# Substitutions in a minibinder against a DUF4440 domain-containing protein

The binder covered a surface of the DUF4440 domain-containing protein made of helices, strands and loops, where nonpolar side chains lay among polar and charged ones. The structures described here were computed, and the effects on binding, however believable, were predicted rather than measured.

Target sequence: MSQESPLFRKASAEVIDFHRFFEAWYDAATADDTDFSRCERAFGQAFHMIPPTGRIFGRAETIELIRANRASFHGDFTIEISDIRVSFETEDVIVLAYVEAQSRAGTYSRRQASALFTASSSAPNGVEWQHLHETWLQMPETRQVPKNQK

Starting design: SDEEDEEKVKEFKKKFVALVKSYFMGSLTEETLERLMERNLKYDAKNLSEESKRELREFKEELLEEVRRRKR

A model of the two together, with the target as the first chain:
């Protein structure tokens, strides 16, 4: 039985921890206790992401979008990460695939993510996000909130 | 004061633009975008002057109109 690589352990932890930061930063009850500098340290200088809608976001635009969404939710922003697996790995680079389910104040979506990381001693978990590409597993939809309880 | 309100109004406008960007990234539906904007006004702008609240509501409607126009 081989052990999981150190790079895999760091990158898996970063996927989980970044999304916990995301939940805390966006929620009005916890945003004041959340250190935003973690977001700035997470992304490599050449970072780009492509959400399922296909537009490319660079590092600066991604960070500023997250910053501006501070405290926009009130107990109704959650992210569930599942099915983390290695798609490709070298000594210096790892690509993880994972599923991201989002609930945003009644909007529900699921996306398949592919993320590339490289080692970085200054980053929160010792790896930097270098690229993120997402595709739809479930396109966004608004769930009806039950109003009448019988 | 007017100066405090102006700075808060500016920050709210930035938040509304960021919510619109989240919509165009596929993170929100139009219905949820509008509900979030209204909820943020109700809970987080309640202490602003009536003039400032009106300005934010007008800006919100301008953004939502633009969102609807781009959907077509």
């Amino acid at each position: 039985m081989s052990q999981e690589s150190p790079l895999f352990r760091k990158a898996s932890a970063e996927v989980i921890d970044f999304h916990r930061f995301f939940e805390a930063w966006y929620d009005a009850a916890t945003a004041d206790d959340t250190d935003f500098s973690r977001c700035e340290r997470a992304f490599g200088q050449a970072f780009h992401m492509i959400p399922p809608t296909g537009r490319i976001f660079g590092r600066a635009e991604t960070i500023e979008l997250i910053r501006a969404n501070r405290a926009s939710f009130h107990g109704d922003f959650t992210i569930e990460i599942s099915d983390i697996r290695v798609s490709f790995e070298t000594e210096d680079v790892i690509v993880l695939a994972y599923v991201e389910a989002q609930s945003r104040a009644g909007t529900y979506s699921r996306r398949q993510a592919s993320a590339l990381f490289t080692a970085s001693s200054s980053a929160p978990n010792g790896v930097e996000w270098q690229h993120l590409h997402e595709t739809w597993l479930q396109m966004p939809e608004t769930r009806q909130v039950p109003k009448n309880q019988k | 004061s007017d100066e405090e309100d102006e700075e808060k109004v500016k920050e709210f406008k930035k938040k509304f633009v960021a919510l619109v960007k989240s919509y165009f990234m596929g993170s929100l539906t139009e219905e949820t975008l509008e509900r979030l904007m209204e909820r943020n006004l109700k809970y987080d702008a309640k202490n602003l002057s009536e003039e400032s609240k009106r300005e934010l509501r007008e800006f919100k409607e301008e953004l939502l109109e633009e969102v609807r126009r781009r959907k077509r």

The 72-residue binder met this surface with its first two helices and the loop between them. Each variant was compared with the baseline, the best design up to that point.

## K15Y and T29K

Binder K15 grazed target A68 and R70 to S72, while T29 hydrogen-bonded to target T107 and T142 and lay against P140 to T142. With K15Y and T29K, the variant was expected to be a much weaker binder. No reliable pose emerged, though lysine may have fitted poorly into threonine's close contacts.

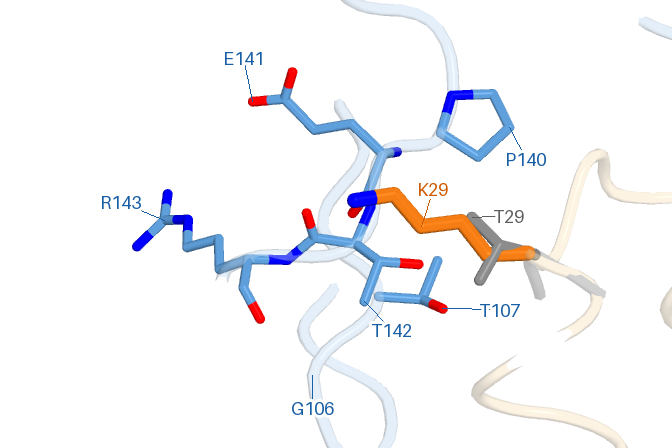
T29K laid onto the baseline pose near target T107 and P140 to R143, with the old side chain gray, the new one orange and target residues blue. Dashes in these pictures mark polar contacts in a single prediction; the text goes by what most predictions agree on, which may be fewer bonds.

## K15M and S27N

K15M changed the same peripheral lysine, and S27N replaced a loop serine that hydrogen-bonded to target R104. The calculation favored the pair, which became the baseline. M15 packed on target S72, while N27 rested against R104 and hydrogen-bonded to R111. An amide can accept hydrogen bonds from arginine, but either substitution could have supplied the gain.

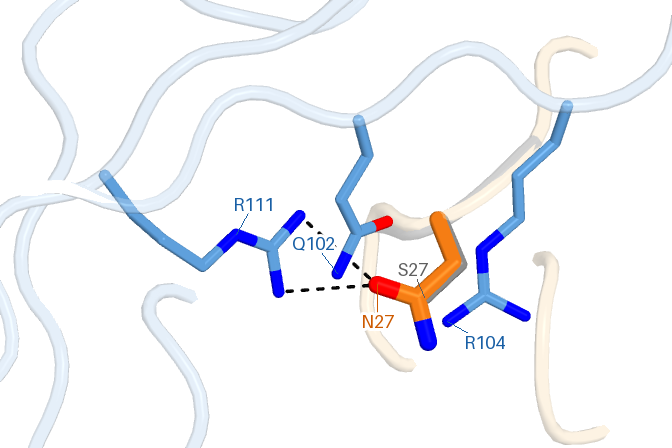
S27N beside target Q102, R104 and R111.

## S22E and F24E

In helix 1, S22 now only brushed target L65, N69 and R104, and F24 bonded to target T53 through the backbone. The variant with S22E and F24E was expected to be a stronger binder and was carried forward. E22 formed a salt bridge with target R104, hydrogen-bonded to Y26 and N69, and packed on L65, while E24 kept the backbone bond. Glutamate's reach and charge at 22 offered the likeliest explanation, although it was not tested alone.

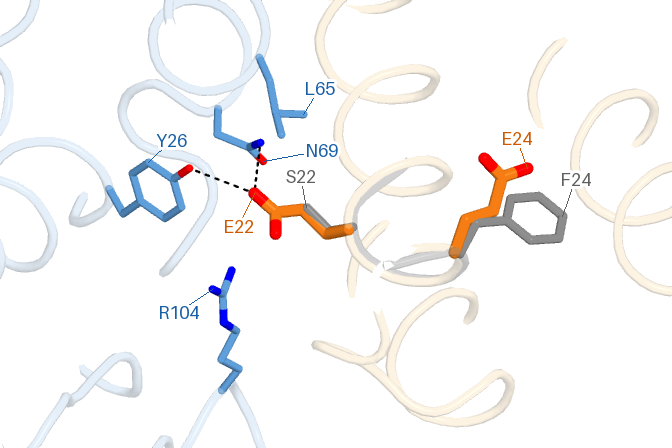
S22E and F24E, with target Y26, L65, N69 and R104.

## K21Y and N40R

K21Y replaced a lysine that paired with target E61 and packed on L65; N40R replaced an asparagine bonded to the backbone of target S72. This variant was disfavored by the calculation. Y21 kept only the packing, and R40 bonded to target S72 and the R70 backbone. Binder M15 lost its contact with S72, so arginine may have disturbed its neighbors.

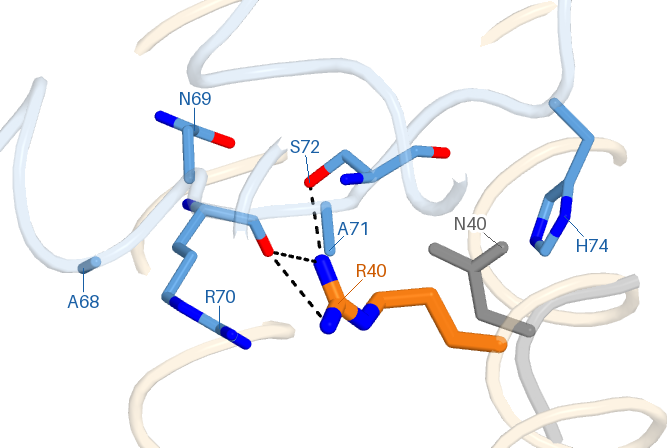
N40R beside target A68 to S72 and H74.

## T29L, T32Q, L36V and K71A

Binder T29 lay between target T107 and P140 to T142, T32 touched A105 and T107, L36 touched F73 and A105, and K71 made no lasting contact. Together, T29L, T32Q, L36V and K71A gave what was expected to be a stronger binder, and all entered the baseline.

L29 kept the backbone bond to target T107 and packed on T107, P140 and E141. Q32 hydrogen-bonded to T107 and lay over A105 and G106. The smaller V36 retained target F73, which binder L19 and L28 now also touched. Better nonpolar packing may have been responsible.

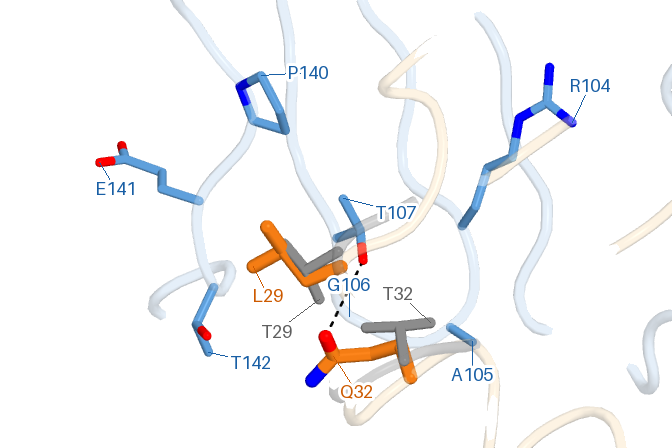
T29L and T32Q beside target R104 to T107 and P140 to T142.

## M15L, L19N, E22M and N27H

Binder M15 and L19 packed on target S72 and F73, while E22 and N27 engaged target R104 and its polar surroundings. The calculation strongly disfavored the combination of M15L, L19N, E22M and N27H. No dependable pose was found, but losing both the carboxylate and a nonpolar partner for F73 was a plausible cause.

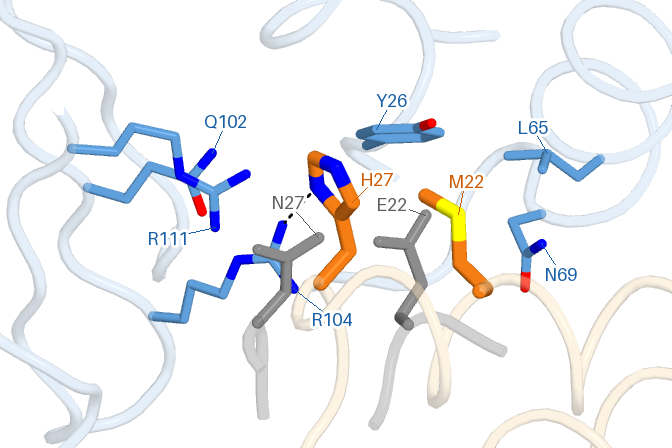
E22M and N27H, with target Y26, N69, R104 and R111.

## M15D, N27F, Q32E and Y43P

M15D, N27F, Q32E and Y43P altered residues touching target S72, R104 and R111, A105 to T107, and H74, respectively. A far weaker binder was expected. The pose shifted, D15, E32 and P43 made no lasting contacts, and F27 packed on R104 without bonding to R111. Proline may also have distorted helix 2.

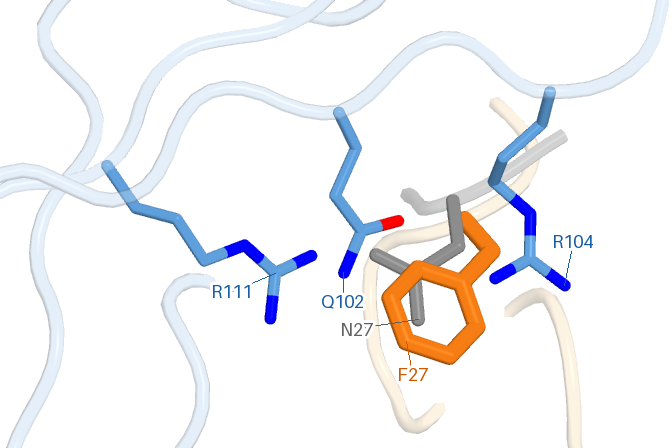
N27F beside target Q102, R104 and R111.

## N27W and V36F

N27W enlarged the residue bonded to target R111, and V36F the one resting on target F73. The variant was heavily disfavored by the calculation. W27 reached target F22, M49, L65, R111 and E134, and F36 touched F73, R104 and A105. However, binder L19 and L28 lost F73, and K21 lost its salt bridge, suggesting that the added bulk displaced existing contacts.

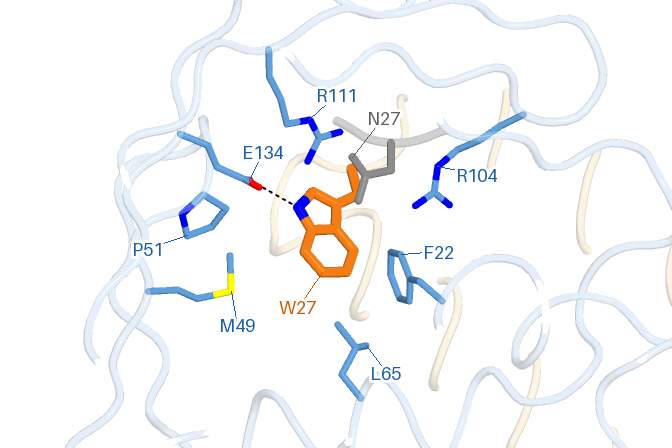
N27W among target F22, M49, L65, R111 and E134.

## Y43E and F59L

Y43E changed a helix 2 residue lying against target H74, and F59L one in helix 3 with no lasting target contact. The calculation showed no clear preference, and the baseline stayed. E43 still packed on H74, suggesting that an aromatic ring was unnecessary there.

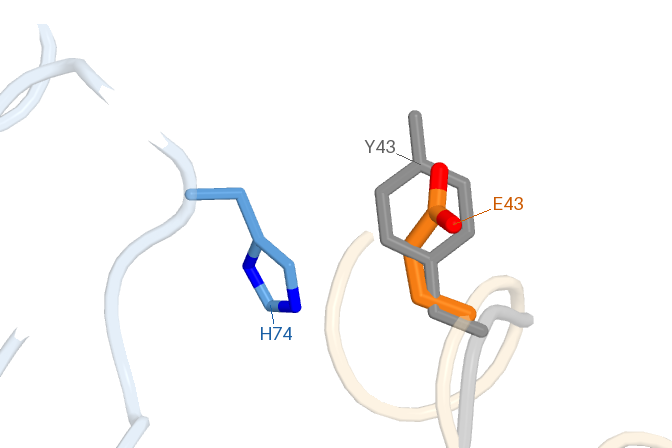
Y43E beside target H74.

## K21M and A45T

Binder K21 paired with target E61 and packed on L65, but also lay near the positive R55; A45 had no stable contact. With K21M and A45T, the variant was expected to bind about as well as the baseline and was not adopted. M21 packed on target F57 and L65, and binder E24 paired with R55. These gains, with relief of the repulsion, may have offset the lost salt bridge.

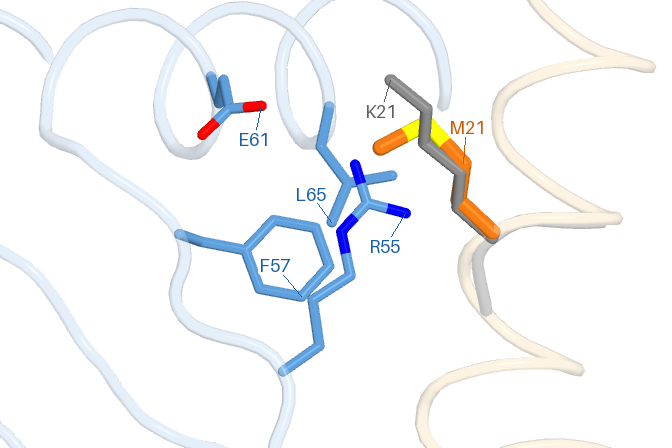
K21M among target R55, F57, E61 and L65.

## M15T, K21R, G26K and N27W

Binder M15 touched target S72, K21 paired with E61, G26 skimmed T53, R111, W136 and P140, and N27 bonded to R111. Introducing M15T, K21R, G26K and N27W produced what was expected to be a much weaker binder. Without a credible pose the cause remained uncertain, though two large side chains may have crowded the loop.

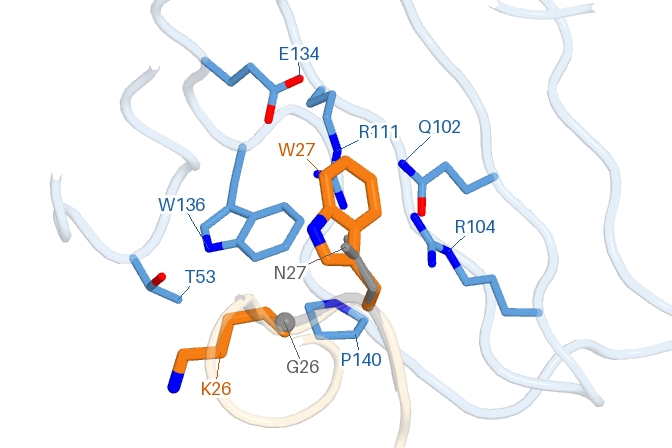
N27W and G26K laid onto the baseline pose near target T53, R104, R111 and W136.

## E24Q and N27L

E24Q removed the charge from a residue bonded through the backbone to target T53, and N27L removed the amide facing target R111. The calculation disfavored this by a wide margin. Q24 only grazed T53 and R55, and L27 packed on R104 without the R111 bond. Binder E22 and L29 also lost bonds to target N69 and T107. Leucine is close to asparagine in size, so polarity may have mattered at 27, although E24Q could have contributed.

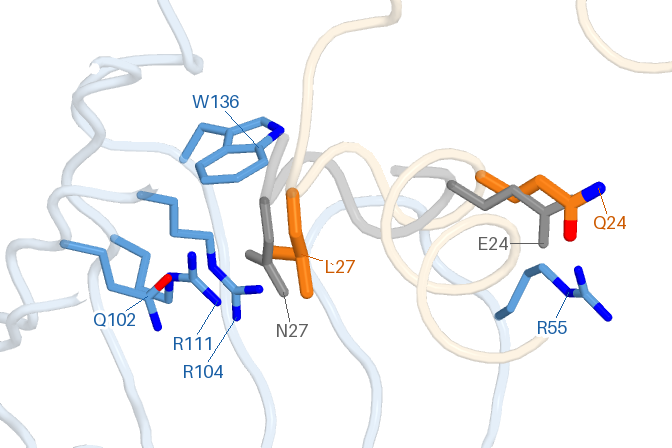
N27L and E24Q, with target R55, R104, R111 and W136.

## E22F and R39Q

Binder E22 bonded to target Y26, N69 and R104, while R39 bonded to target H74 and paired with D76. After E22F and R39Q, a far weaker binder was expected. No trustworthy pose remained; the removal of both salt-bridging side chains was a likely reason.

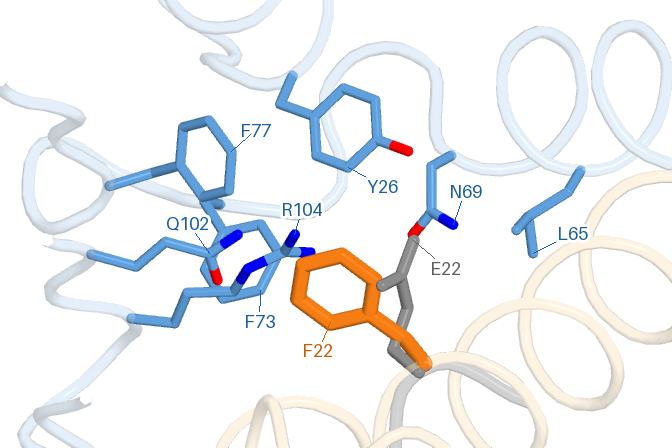
E22F laid onto the baseline pose near target Y26, L65, N69 and R104.

## L19K and D44G

L19K replaced a leucine packed on target F73, and D44G an aspartate that scarcely reached target H74. The pair was strongly disfavored by the calculation. K19 kept F73 and bonded to N69 and S72, but brought positive charge close to target R104, and binder K21 and E24 lost their bonds to E61 and T53. Repulsion probably outweighed the new bonds, although glycine may also have loosened helix 2.

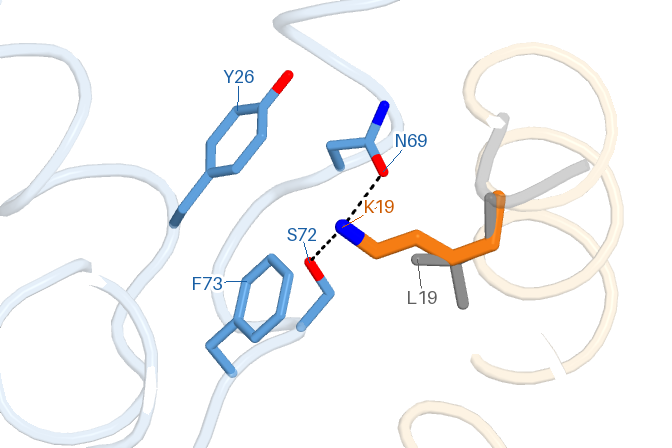
L19K among target Y26, N69, S72 and F73.

## K21M and Y43E

K21M and Y43E combined changes to the lysine paired with target E61 and the tyrosine against target H74. The variant was expected to be neither a stronger nor a weaker binder, and the baseline was retained. M21 again packed on F57 and L65, while E43 hardly touched H74, suggesting that this contact contributed little.

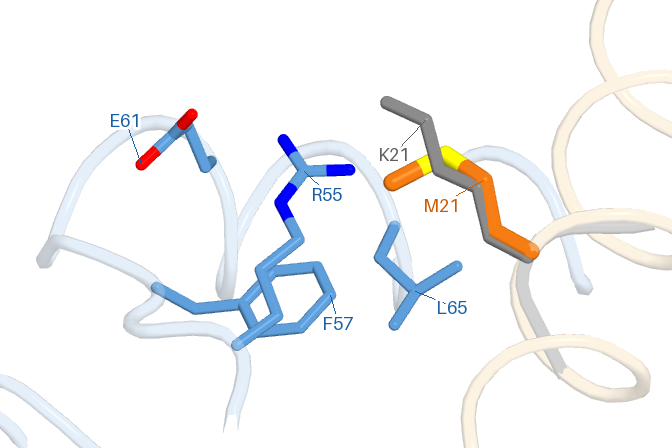
K21M beside target R55, F57, E61 and L65.

## K14R and R39K

Binder K14 just reached target A68, whereas R39 engaged both H74 and D76. The calculation neither favored nor disfavored K14R with R39K, and neither was kept. R14 remained marginal, and K39 held the D76 salt bridge without the H74 contacts. Charge therefore seemed to be the main requirement at 39.

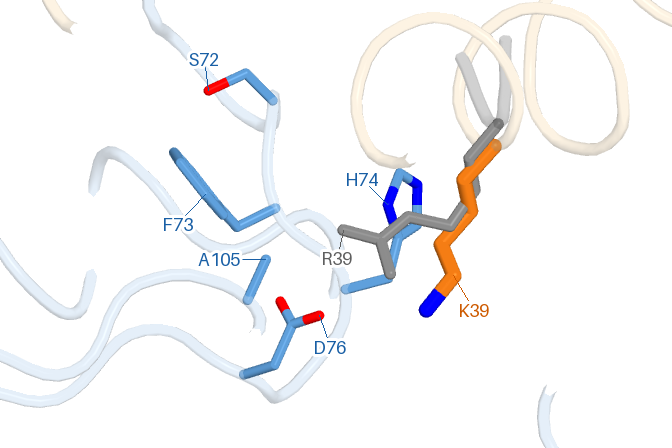
R39K near target H74 and D76.

## K8A and K21M

K8A removed a lysine with no lasting target contact, and K21M the one lying by target R55, E61 and L65. Expected binding was essentially unchanged, leaving the baseline in place. M21 packed on F57, E61 and L65, and binder E24 paired with R55, again consistent with an even trade.

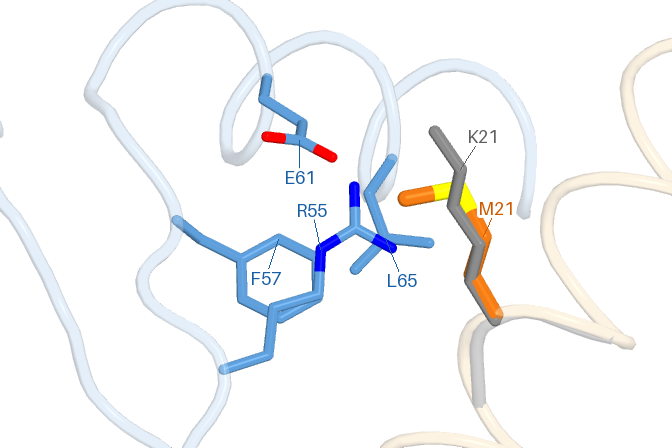
K21M with target R55, F57, E61 and L65.

## E7K, K21M, L29T and R70E

E7K and R70E reversed binder charges away from the interface. K21M replaced the partner of target E61, and L29T the leucine against target T107, P140 and E141. This variant was expected to be a weaker binder. M21 packed as before, but T29 only brushed T107 and T142, and binder Q32 lost its bond to T107. Because K21M had been tolerated elsewhere, L29T was the likeliest cause, though the charge reversals could not be excluded.

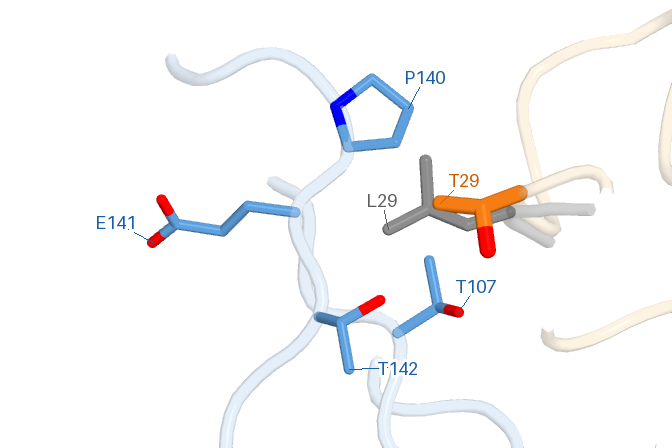
L29T beside target T107 and P140 to T142.

## The final design and the target's preferences

The best design carried K15M, S22E, F24E, S27N, T29L, T32Q, L36V and K71A. It had a confidently modelled interface and was expected to be a much stronger binder than the starting design.

Final design: SDEEDEEKVKEFKKMFVALVKEYEMGNLLEEQLERVMERNLKYDAKNLSEESKRELREFKEELLEEVRRRAR

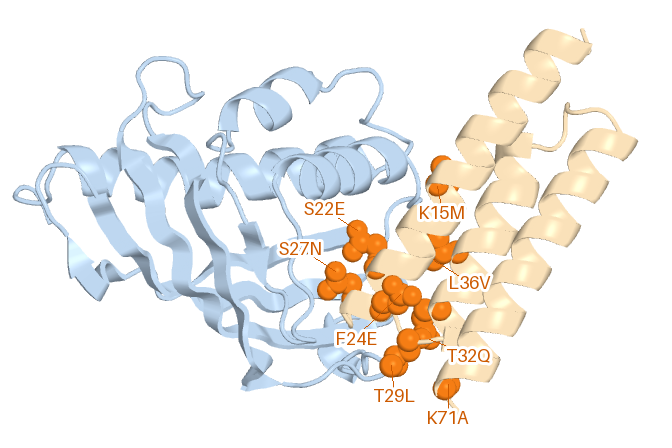
The final complex, with the target pale blue, the binder pale orange and side chains that differ from the start as orange spheres.

The predictions favored acidic and small polar partners for the target's arginines: glutamate at binder position 22, bonded to target R104, Y26 and N69, and asparagine at 27, bonded to R111. Around these they favored moderately sized nonpolar residues, with L19, L28 and V36 on target F73, M15 on S72, and L29 on T107 and P140, next to Q32 bonded to T107. Binder M25, never varied, covered target P51, F57 and L65. Position 39 appeared to need a positive charge for target D76, whereas 21 accepted lysine or methionine, and 43 tyrosine or glutamate.

The calculation disfavored variants that removed the carboxylate at 22, put bulky or nonpolar residues at 27, or placed lysine at 19 near target R104. Because substitutions were always made in combination, these preferences remained inferences about individual positions.